# Designing a nanobody against MntR

The target was the manganese transport regulator MntR, from Bacillota.

Target sequence: MKLTAGKLRYLMTVDGLQGSLPKVRCIDVAVQLGISRASVCKMLSSLSREGLLEQLPDKSLHITPLGCQMTEQYAQQYQKLYPVFHQMGLSEFDAQECVMALLSQLSEQTLKNVCACFTPQASSLSA

Starting nanobody, numbered sequentially along the chain: QVQLQESGGGLVQAGGSLRLSCAASGRISNLREMGWYRQAPGKERELVATITVFGFTYYADSVRGRFTIARDNAKNTVYLQMNSLNPEDTAVYYCNARRWDSSSEEHYYYWGQGTQVTVSS

Predicted structure:
Amino acid sequence: MKLTAGKLRYLMTVDGLQGSLPKVRCIDVAVQLGISRASVCKMLSSLSREGLLEQLPDKSLHITPLGCQMTEQYAQQYQKLYPVFHQMGLSEFDAQECVMALLSQLSEQTLKNVCACFTPQASSLSA
Amino acid sequence: QVQLQESGGGLVQAGGSLRLSCAASGRISNLREMGWYRQAPGKERELVATITVFGFTYYADSVRGRFTIARDNAKNTVYLQMNSLNPEDTAVYYCNARRWDSSSEEHYYYWGQGTQVTVSS
Repeated sequence: MKLTAGKLRYLMTVDGLQGSLPKVRCIDVAVQLGISRASVCKMLSSLSREGLLEQLPDKSLHITPLGCQMTEQYAQQYQKLYPVFHQMGLSEFDAQECVMALLSQLSEQTLKNVCACFTPQASSLSA
Repeated sequence: QVQLQESGGGLVQAGGSLRLSCAASGRISNLREMGWYRQAPGKERELVATITVFGFTYYADSVRGRFTIARDNAKNTVYLQMNSLNPEDTAVYYCNARRWDSSSEEHYYYWGQGTQVTVSS
């Protein structure tokens, strides 16, 4: 169950606007992302067919429980990885871009291994 | 449960700046979004700014360019930097957080007690 960086970005934009606006539509997502409405609506339709978004009769968009479950897994990994990139001296935008790329490209197991390299571990006794 | 504690409110002259903070405690591992709302006397509570766990921000038009929201996930704290304040920004500012619960498949919303911001002319 792997999302491309683009799909993840679109889902999380809808999720964020859902908490901020009474009604989220394609145009709201397009304005937020700074891209054409046609491209946004095409991607949102694709996500709806995958069961990750739904459009209600009033044309509002909502992230589904499946969409929330999938993005929750990415959110936990993001919280672990973002500080690593930001502490490198990258801008907030560049650090975000790096983490989103890793989340979309790497397998779940590889992400777990990468996160373990940056998580403090108990010191082992040297023999 | 999630508890939210605001700080940083107060009295400031027009054109001045304030920085609000909101610390979350309790069951905070699932906070997808945090933000700020405000309510002026006789008006409805209105959105000011939000920020997701991924760092995506949203601002009300009335504060865009003057206010900046930031989130420190390690401290579970959200900040609102308010610059170029004017008297119309006078309100009680409330911290808000949203959690998604996988077992109930519902979003839960939490609110702080509010902190007063007063901008004198």

All structures here were modeled, and every effect on binding is a prediction drawn from them, not a measurement.

## Contacts along the target's R9 to L21 stretch

Round 1 changed E to H at position 33, in the binder's CDR1, where the glutamate only grazed target G16 and G19. Per the model, this probably lowered affinity relative to the starting design, which remained the template, the best design so far. H33 lay against target G19, but binder R32 lost its salt bridge to target E72. The ring's new contact apparently did not repay that loss.

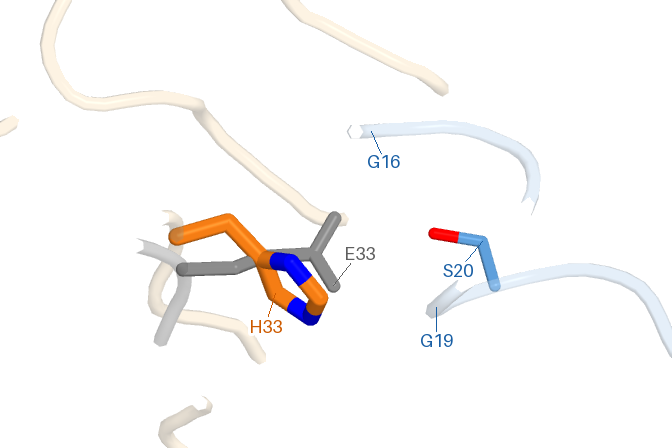
E to H at binder position 33, with the old side chain in gray, the new one in orange, and target G16, G19 and S20 in blue. Throughout, dashed lines are the polar contacts of just the one model drawn; the text follows the consensus of the predictions, so the two can differ.

Round 2 changed F to K at position 56, in CDR2, where the phenylalanine rested on target R9 and M12. Following this change, predicted binding was sharply reduced. The complex could not be modeled with confidence. Lysine probably suited the site poorly because it replaced a flat, nonpolar ring with a positive charge near a target arginine.

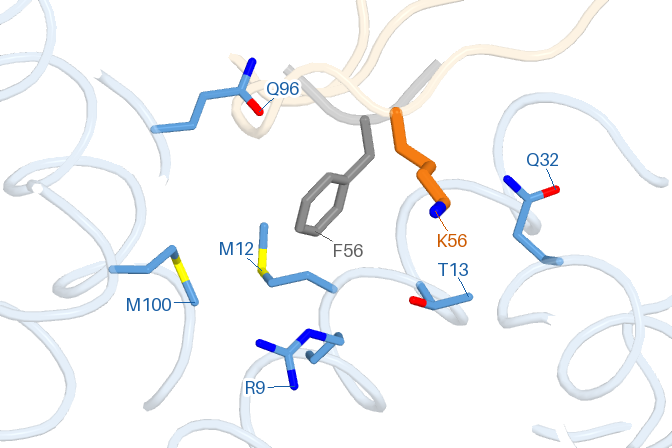
F to K at binder position 56, with target R9, M12, T13, Q32, Q96 and M100.

Round 3 changed R to K at position 98, in CDR3. The arginine formed a salt bridge with target D15 and a hydrogen bond to its backbone. One would expect this variant to bind much more weakly than the template. K98 found no stable partner, and the binder shifted. Binder N30, R32 and T50 picked up contacts with target P65, I63 and G19, respectively, but R32 lost its bonds to target C68, T71 and E72. Charge alone seemed insufficient, perhaps because arginine's broad guanidinium group can reach side chain and backbone together.

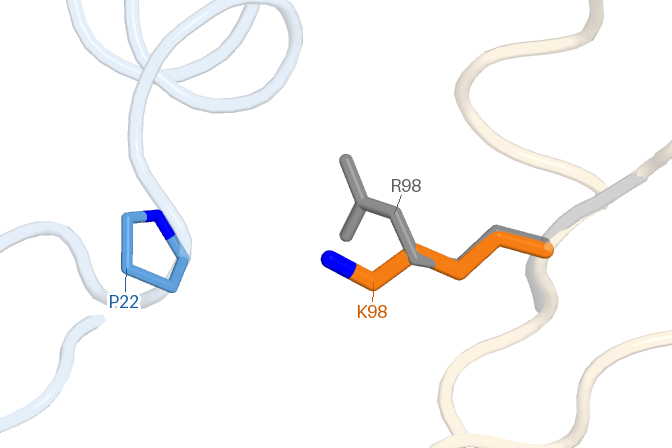
R to K at binder position 98, with the old binder laid onto the new pose and target P22 drawn.

Round 4 changed Y to T at position 58, in CDR2, where the tyrosine lay across target L17, S20 and L21. Predicted binding deteriorated versus the template. T58 reached only target S20, and the salt bridge from binder R32 to target E72 disappeared. Threonine was probably too short to cover the leucines.

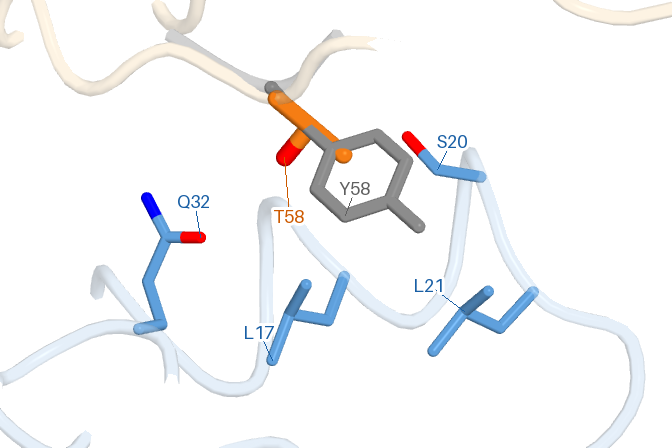
Y to T at binder position 58, with target L17, S20, L21 and Q32.

Round 5 changed T to K at position 52, a CDR2 residue that only brushed target G16. This variant was predicted to bind far more loosely. No reliable pose emerged, so the cause was uncertain, but a long, charged side chain may have had no room so close to the target helix.

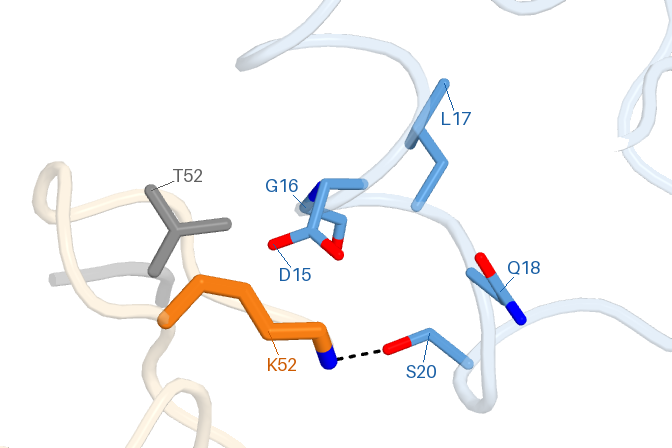
T to K at binder position 52, with target D15, G16, L17, Q18 and S20.

Round 6 changed R to Y at position 98, replacing the arginine that held target D15 by both side chain and backbone. The predicted outcome was a large loss of binding. The model could not place the binder confidently. Tyrosine cannot form a salt bridge, and like lysine it presumably failed to reproduce arginine's grip.

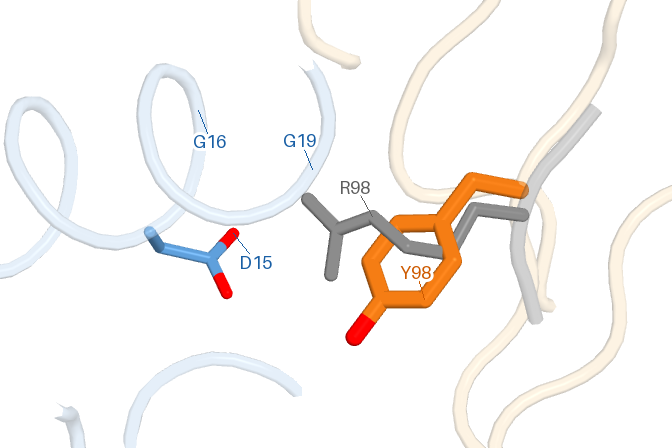
R to Y at binder position 98, with target D15, G16 and G19.

## The aromatic residues of CDR2

Round 7 changed F to R at position 54. The phenylalanine sat among target M12, Y74, A75, Y78 and M100, while its backbone hydrogen-bonded to target Q96. According to the model, affinity probably fell steeply. There was no trustworthy pose to inspect, but burying a charge among these largely nonpolar side chains would likely be costly.

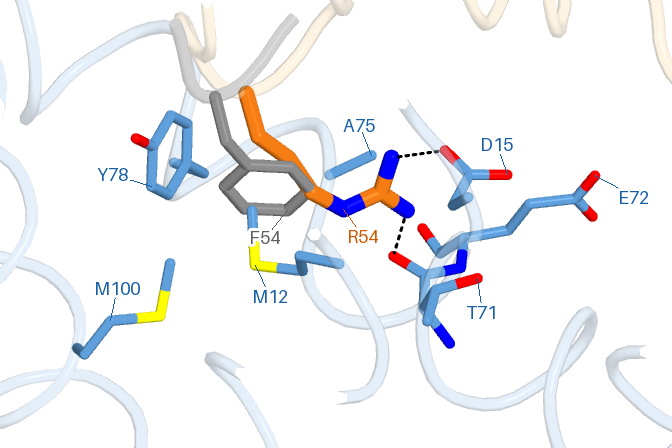
F to R at binder position 54, with target M12, D15, T71, E72, A75, Y78 and M100.

Round 8 changed Y to G at position 58, removing the side chain that covered target L17, S20 and L21. Afterward, computed binding was greatly reduced. G58 made no lasting contact, and the losses spread: binder R32 released target E72, while framework residues Y37 and L47 released target G19 and S20. The ring may therefore have helped seat the surrounding binder surface.

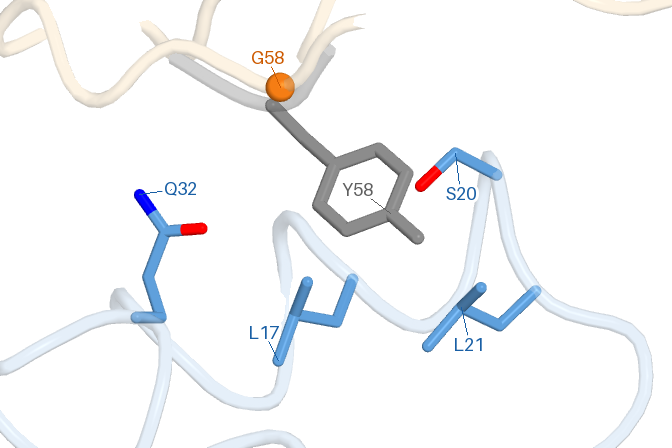
Y to G at binder position 58, with target L17, S20, L21 and Q32.

Round 9 changed Y to N at position 58, putting a small amide where the ring had met target L17, S20 and L21. This variant would be expected to bind much more weakly than the template. N58 touched only target S20. Binder N30 gained a hydrogen bond to target E72 and binder E33 settled against target G19, but the salt bridge from binder R32 to target E72 was lost. As with threonine and glycine, leaving the leucines uncovered was the likely problem.

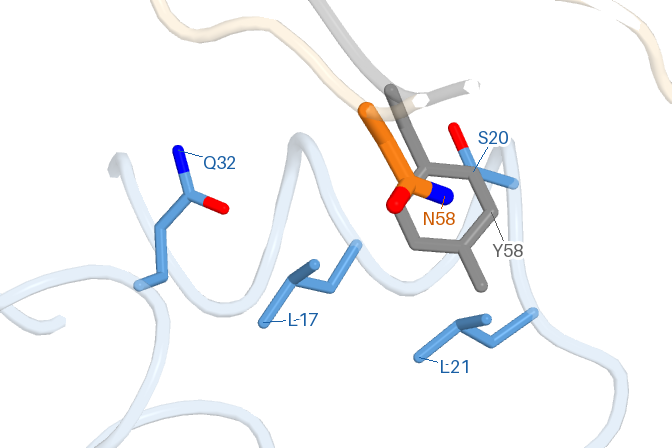
Y to N at binder position 58, with target L17, S20, L21 and Q32.

## The surface around target D15 and S20

Round 10 changed E to Q at position 33, where the glutamate made only glancing contact with target G16 and G19. Predicted binding improved, and this variant became the template. Q33 hydrogen-bonded to target S20 and the backbone of target G16, and lay against target G19, although binder Y37 lost its hydrogen bond to that glycine. An amide can donate a hydrogen bond to a backbone carbonyl, which a carboxylate cannot. Since histidine had fared worse, glutamine's reach and geometry probably mattered beyond the removal of charge.

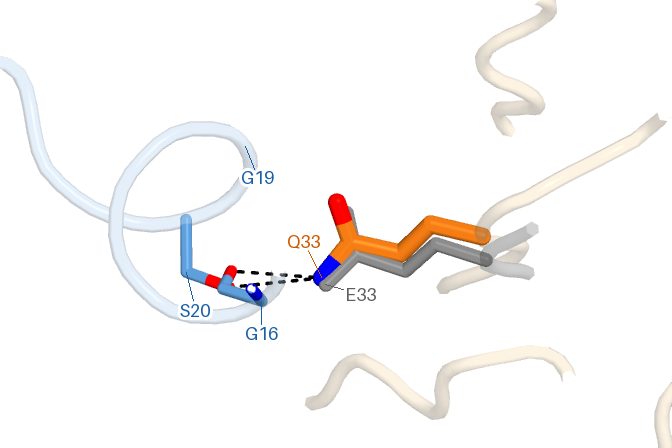
E to Q at binder position 33, with target G16, G19 and S20.

Round 11 changed Y to F at position 58, removing only the hydroxyl from the ring that contacted target L17, S20 and L21. The variant was predicted to bind about as well as the template and was not carried forward. F58 rested on target L17 alone, while binder Y37 regained its hydrogen bond to the backbone of target G19. The ring thus appeared to matter more than the hydroxyl.

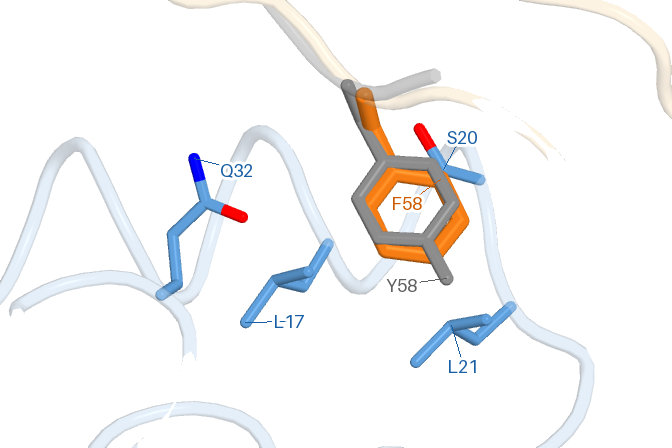
Y to F at binder position 58, with target L17, S20, L21 and Q32.

Round 12 changed R to Y at position 32, in CDR1. The arginine formed salt bridges with target D15 and E72, hydrogen-bonded to target T71, and both lay against target C68 and bonded to its backbone. The computed result was a loss of binding. Y32 hydrogen-bonded to target D15 and pressed against target D15, T71 and A75, but the salt bridges were gone. A neutral ring was probably a poorer match for this acidic site.

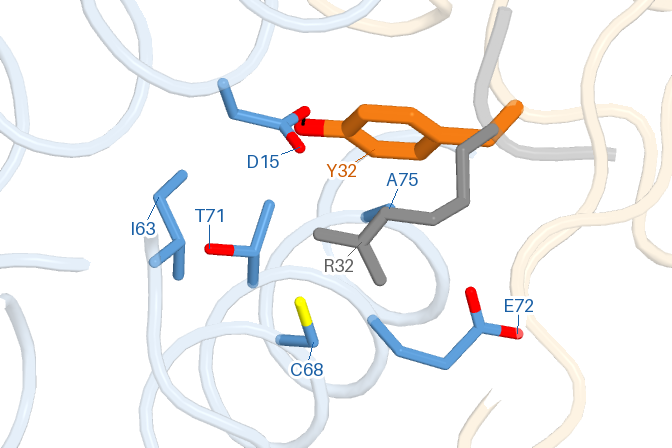
R to Y at binder position 32, with target D15, I63, C68, T71, E72 and A75.

## The CDR2 and CDR3 loops

Round 13 changed F to Q at position 54. In this template the ring contacted target M12, Y74, A75 and Y78, and its backbone hydrogen-bonded to target Y78 and Q96. Per the model, the change probably lowered affinity. Q54 still touched target M12 and Y78 and kept the bond to Q96, but lost the rest. Neutral glutamine seemed less disruptive than arginine had been, yet apparently could not fill the pocket as phenylalanine did.

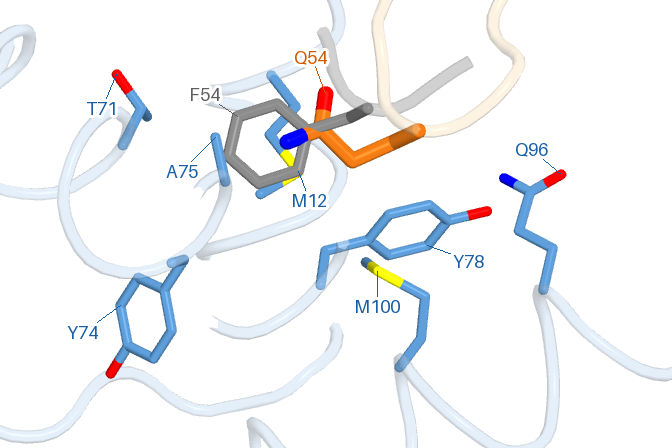
F to Q at binder position 54, with target M12, T71, Y74, A75, Y78, Q96 and M100.

Round 14 again changed R to Y at position 98, now with Q33 in the binder and the arginine still bonded to target D15. Following the change, modeled binding was severely reduced. This time a pose emerged, with Y98 merely skimming target Q18. Losing the hold on target D15 was again the likely cause.

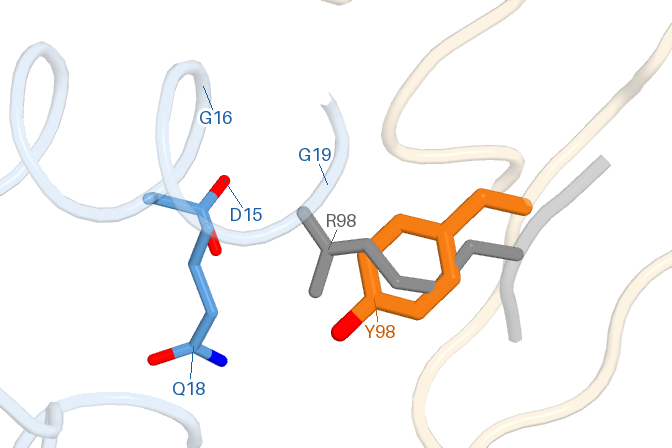
R to Y at binder position 98, with target D15, G16, Q18 and G19.

Round 15 changed G to H at position 55, in CDR2, where the glycine scarcely reached target Q96. One would expect this variant to bind more tightly, and it became the template, retaining Q33. H55 hydrogen-bonded to target Y78 and lay against target Y78 and Y82. Histidine is both aromatic and polar, which probably suited tyrosines that the glycine had left unused.

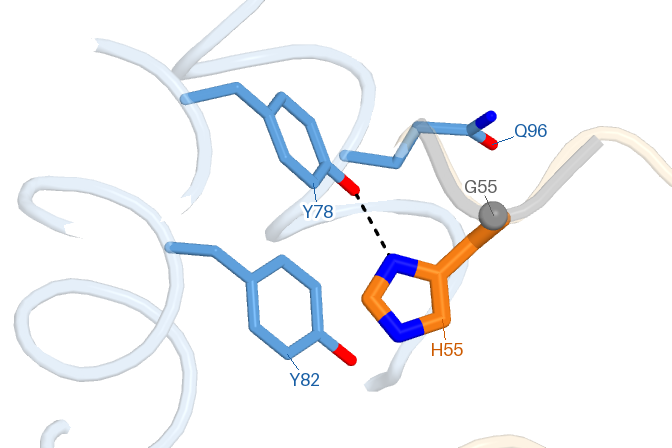
G to H at binder position 55, with target Y78, Y82 and Q96.

Round 16 changed S to R at position 102, a CDR3 residue with no consistent target contact. Predicted binding held roughly steady, so the template kept its serine. R102 reached target Q69 but formed no salt bridge or hydrogen bond. A flexible side chain touching the rim of an interface may contribute little.

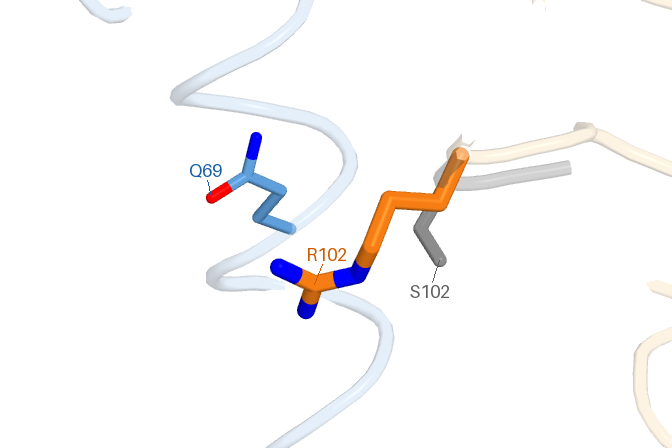
S to R at binder position 102, with target Q69.

Round 17 changed Y to F at position 58 in the template carrying Q33 and H55, where the tyrosine still covered target L17, S20 and L21. This variant was predicted to bind more tightly and became the template. F58 now lay against target T13, G16, L17 and Q32. Binder Y37 gained a hydrogen bond to the backbone of target S20, and binder F56 reached target M100. The same change had made little difference before H55 was present, so the histidine may have helped the loop settle, though the contacts did not show how.

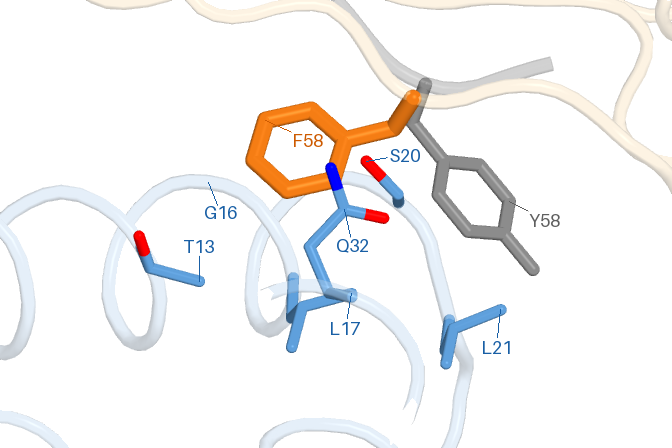
Y to F at binder position 58, with target T13, G16, L17, S20, L21 and Q32.

## The assembled interface

The best design overall combined E to Q at position 33, G to H at position 55 and Y to F at position 58. It was predicted to bind far better than the starting nanobody, with a confidently modeled interface.

Final sequence: QVQLQESGGGLVQAGGSLRLSCAASGRISNLRQMGWYRQAPGKERELVATITVFHFTFYADSVRGRFTIARDNAKNTVYLQMNSLNPEDTAVYYCNARRWDSSSEEHYYYWGQGTQVTVSS

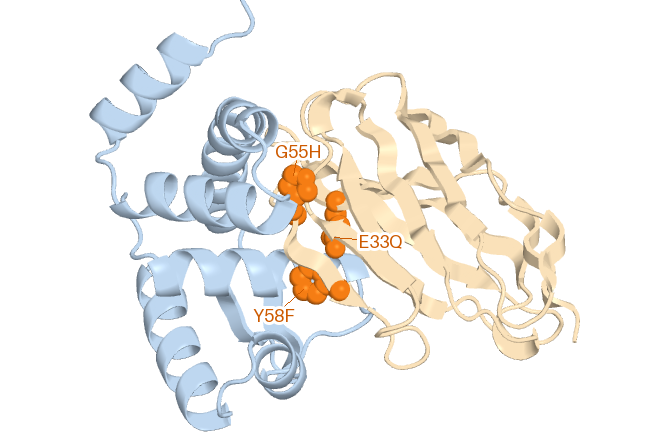
The whole final complex, with the target in pale blue, the binder in pale orange, and side chains that differ from the start as orange spheres.

## What MntR wants from a binder

The predictions favored arginines facing the target's acidic residues: binder R98 on target D15, and binder R32 between target D15 and E72. Tyrosine fared worse at both positions, and even lysine could not stand in at position 98.

They also favored aromatic side chains in CDR2. Binder F54 filled the pocket around target M12, Y74, A75 and Y78, binder F56 covered target R9 and M12, and binder H55 met target Y78 and Y82. Position 58 needed a ring against target L17, with phenylalanine preferred once H55 was present. At binder position 33, glutamine was favored, with hydrogen bonds to target G16 and S20.

The modeled outcomes argued against long, positively charged side chains at binder positions 52, 54 and 56, glutamine at 54, small residues at 58, and histidine at 33. An extra contact at the rim, as at binder position 102, brought no clear predicted gain.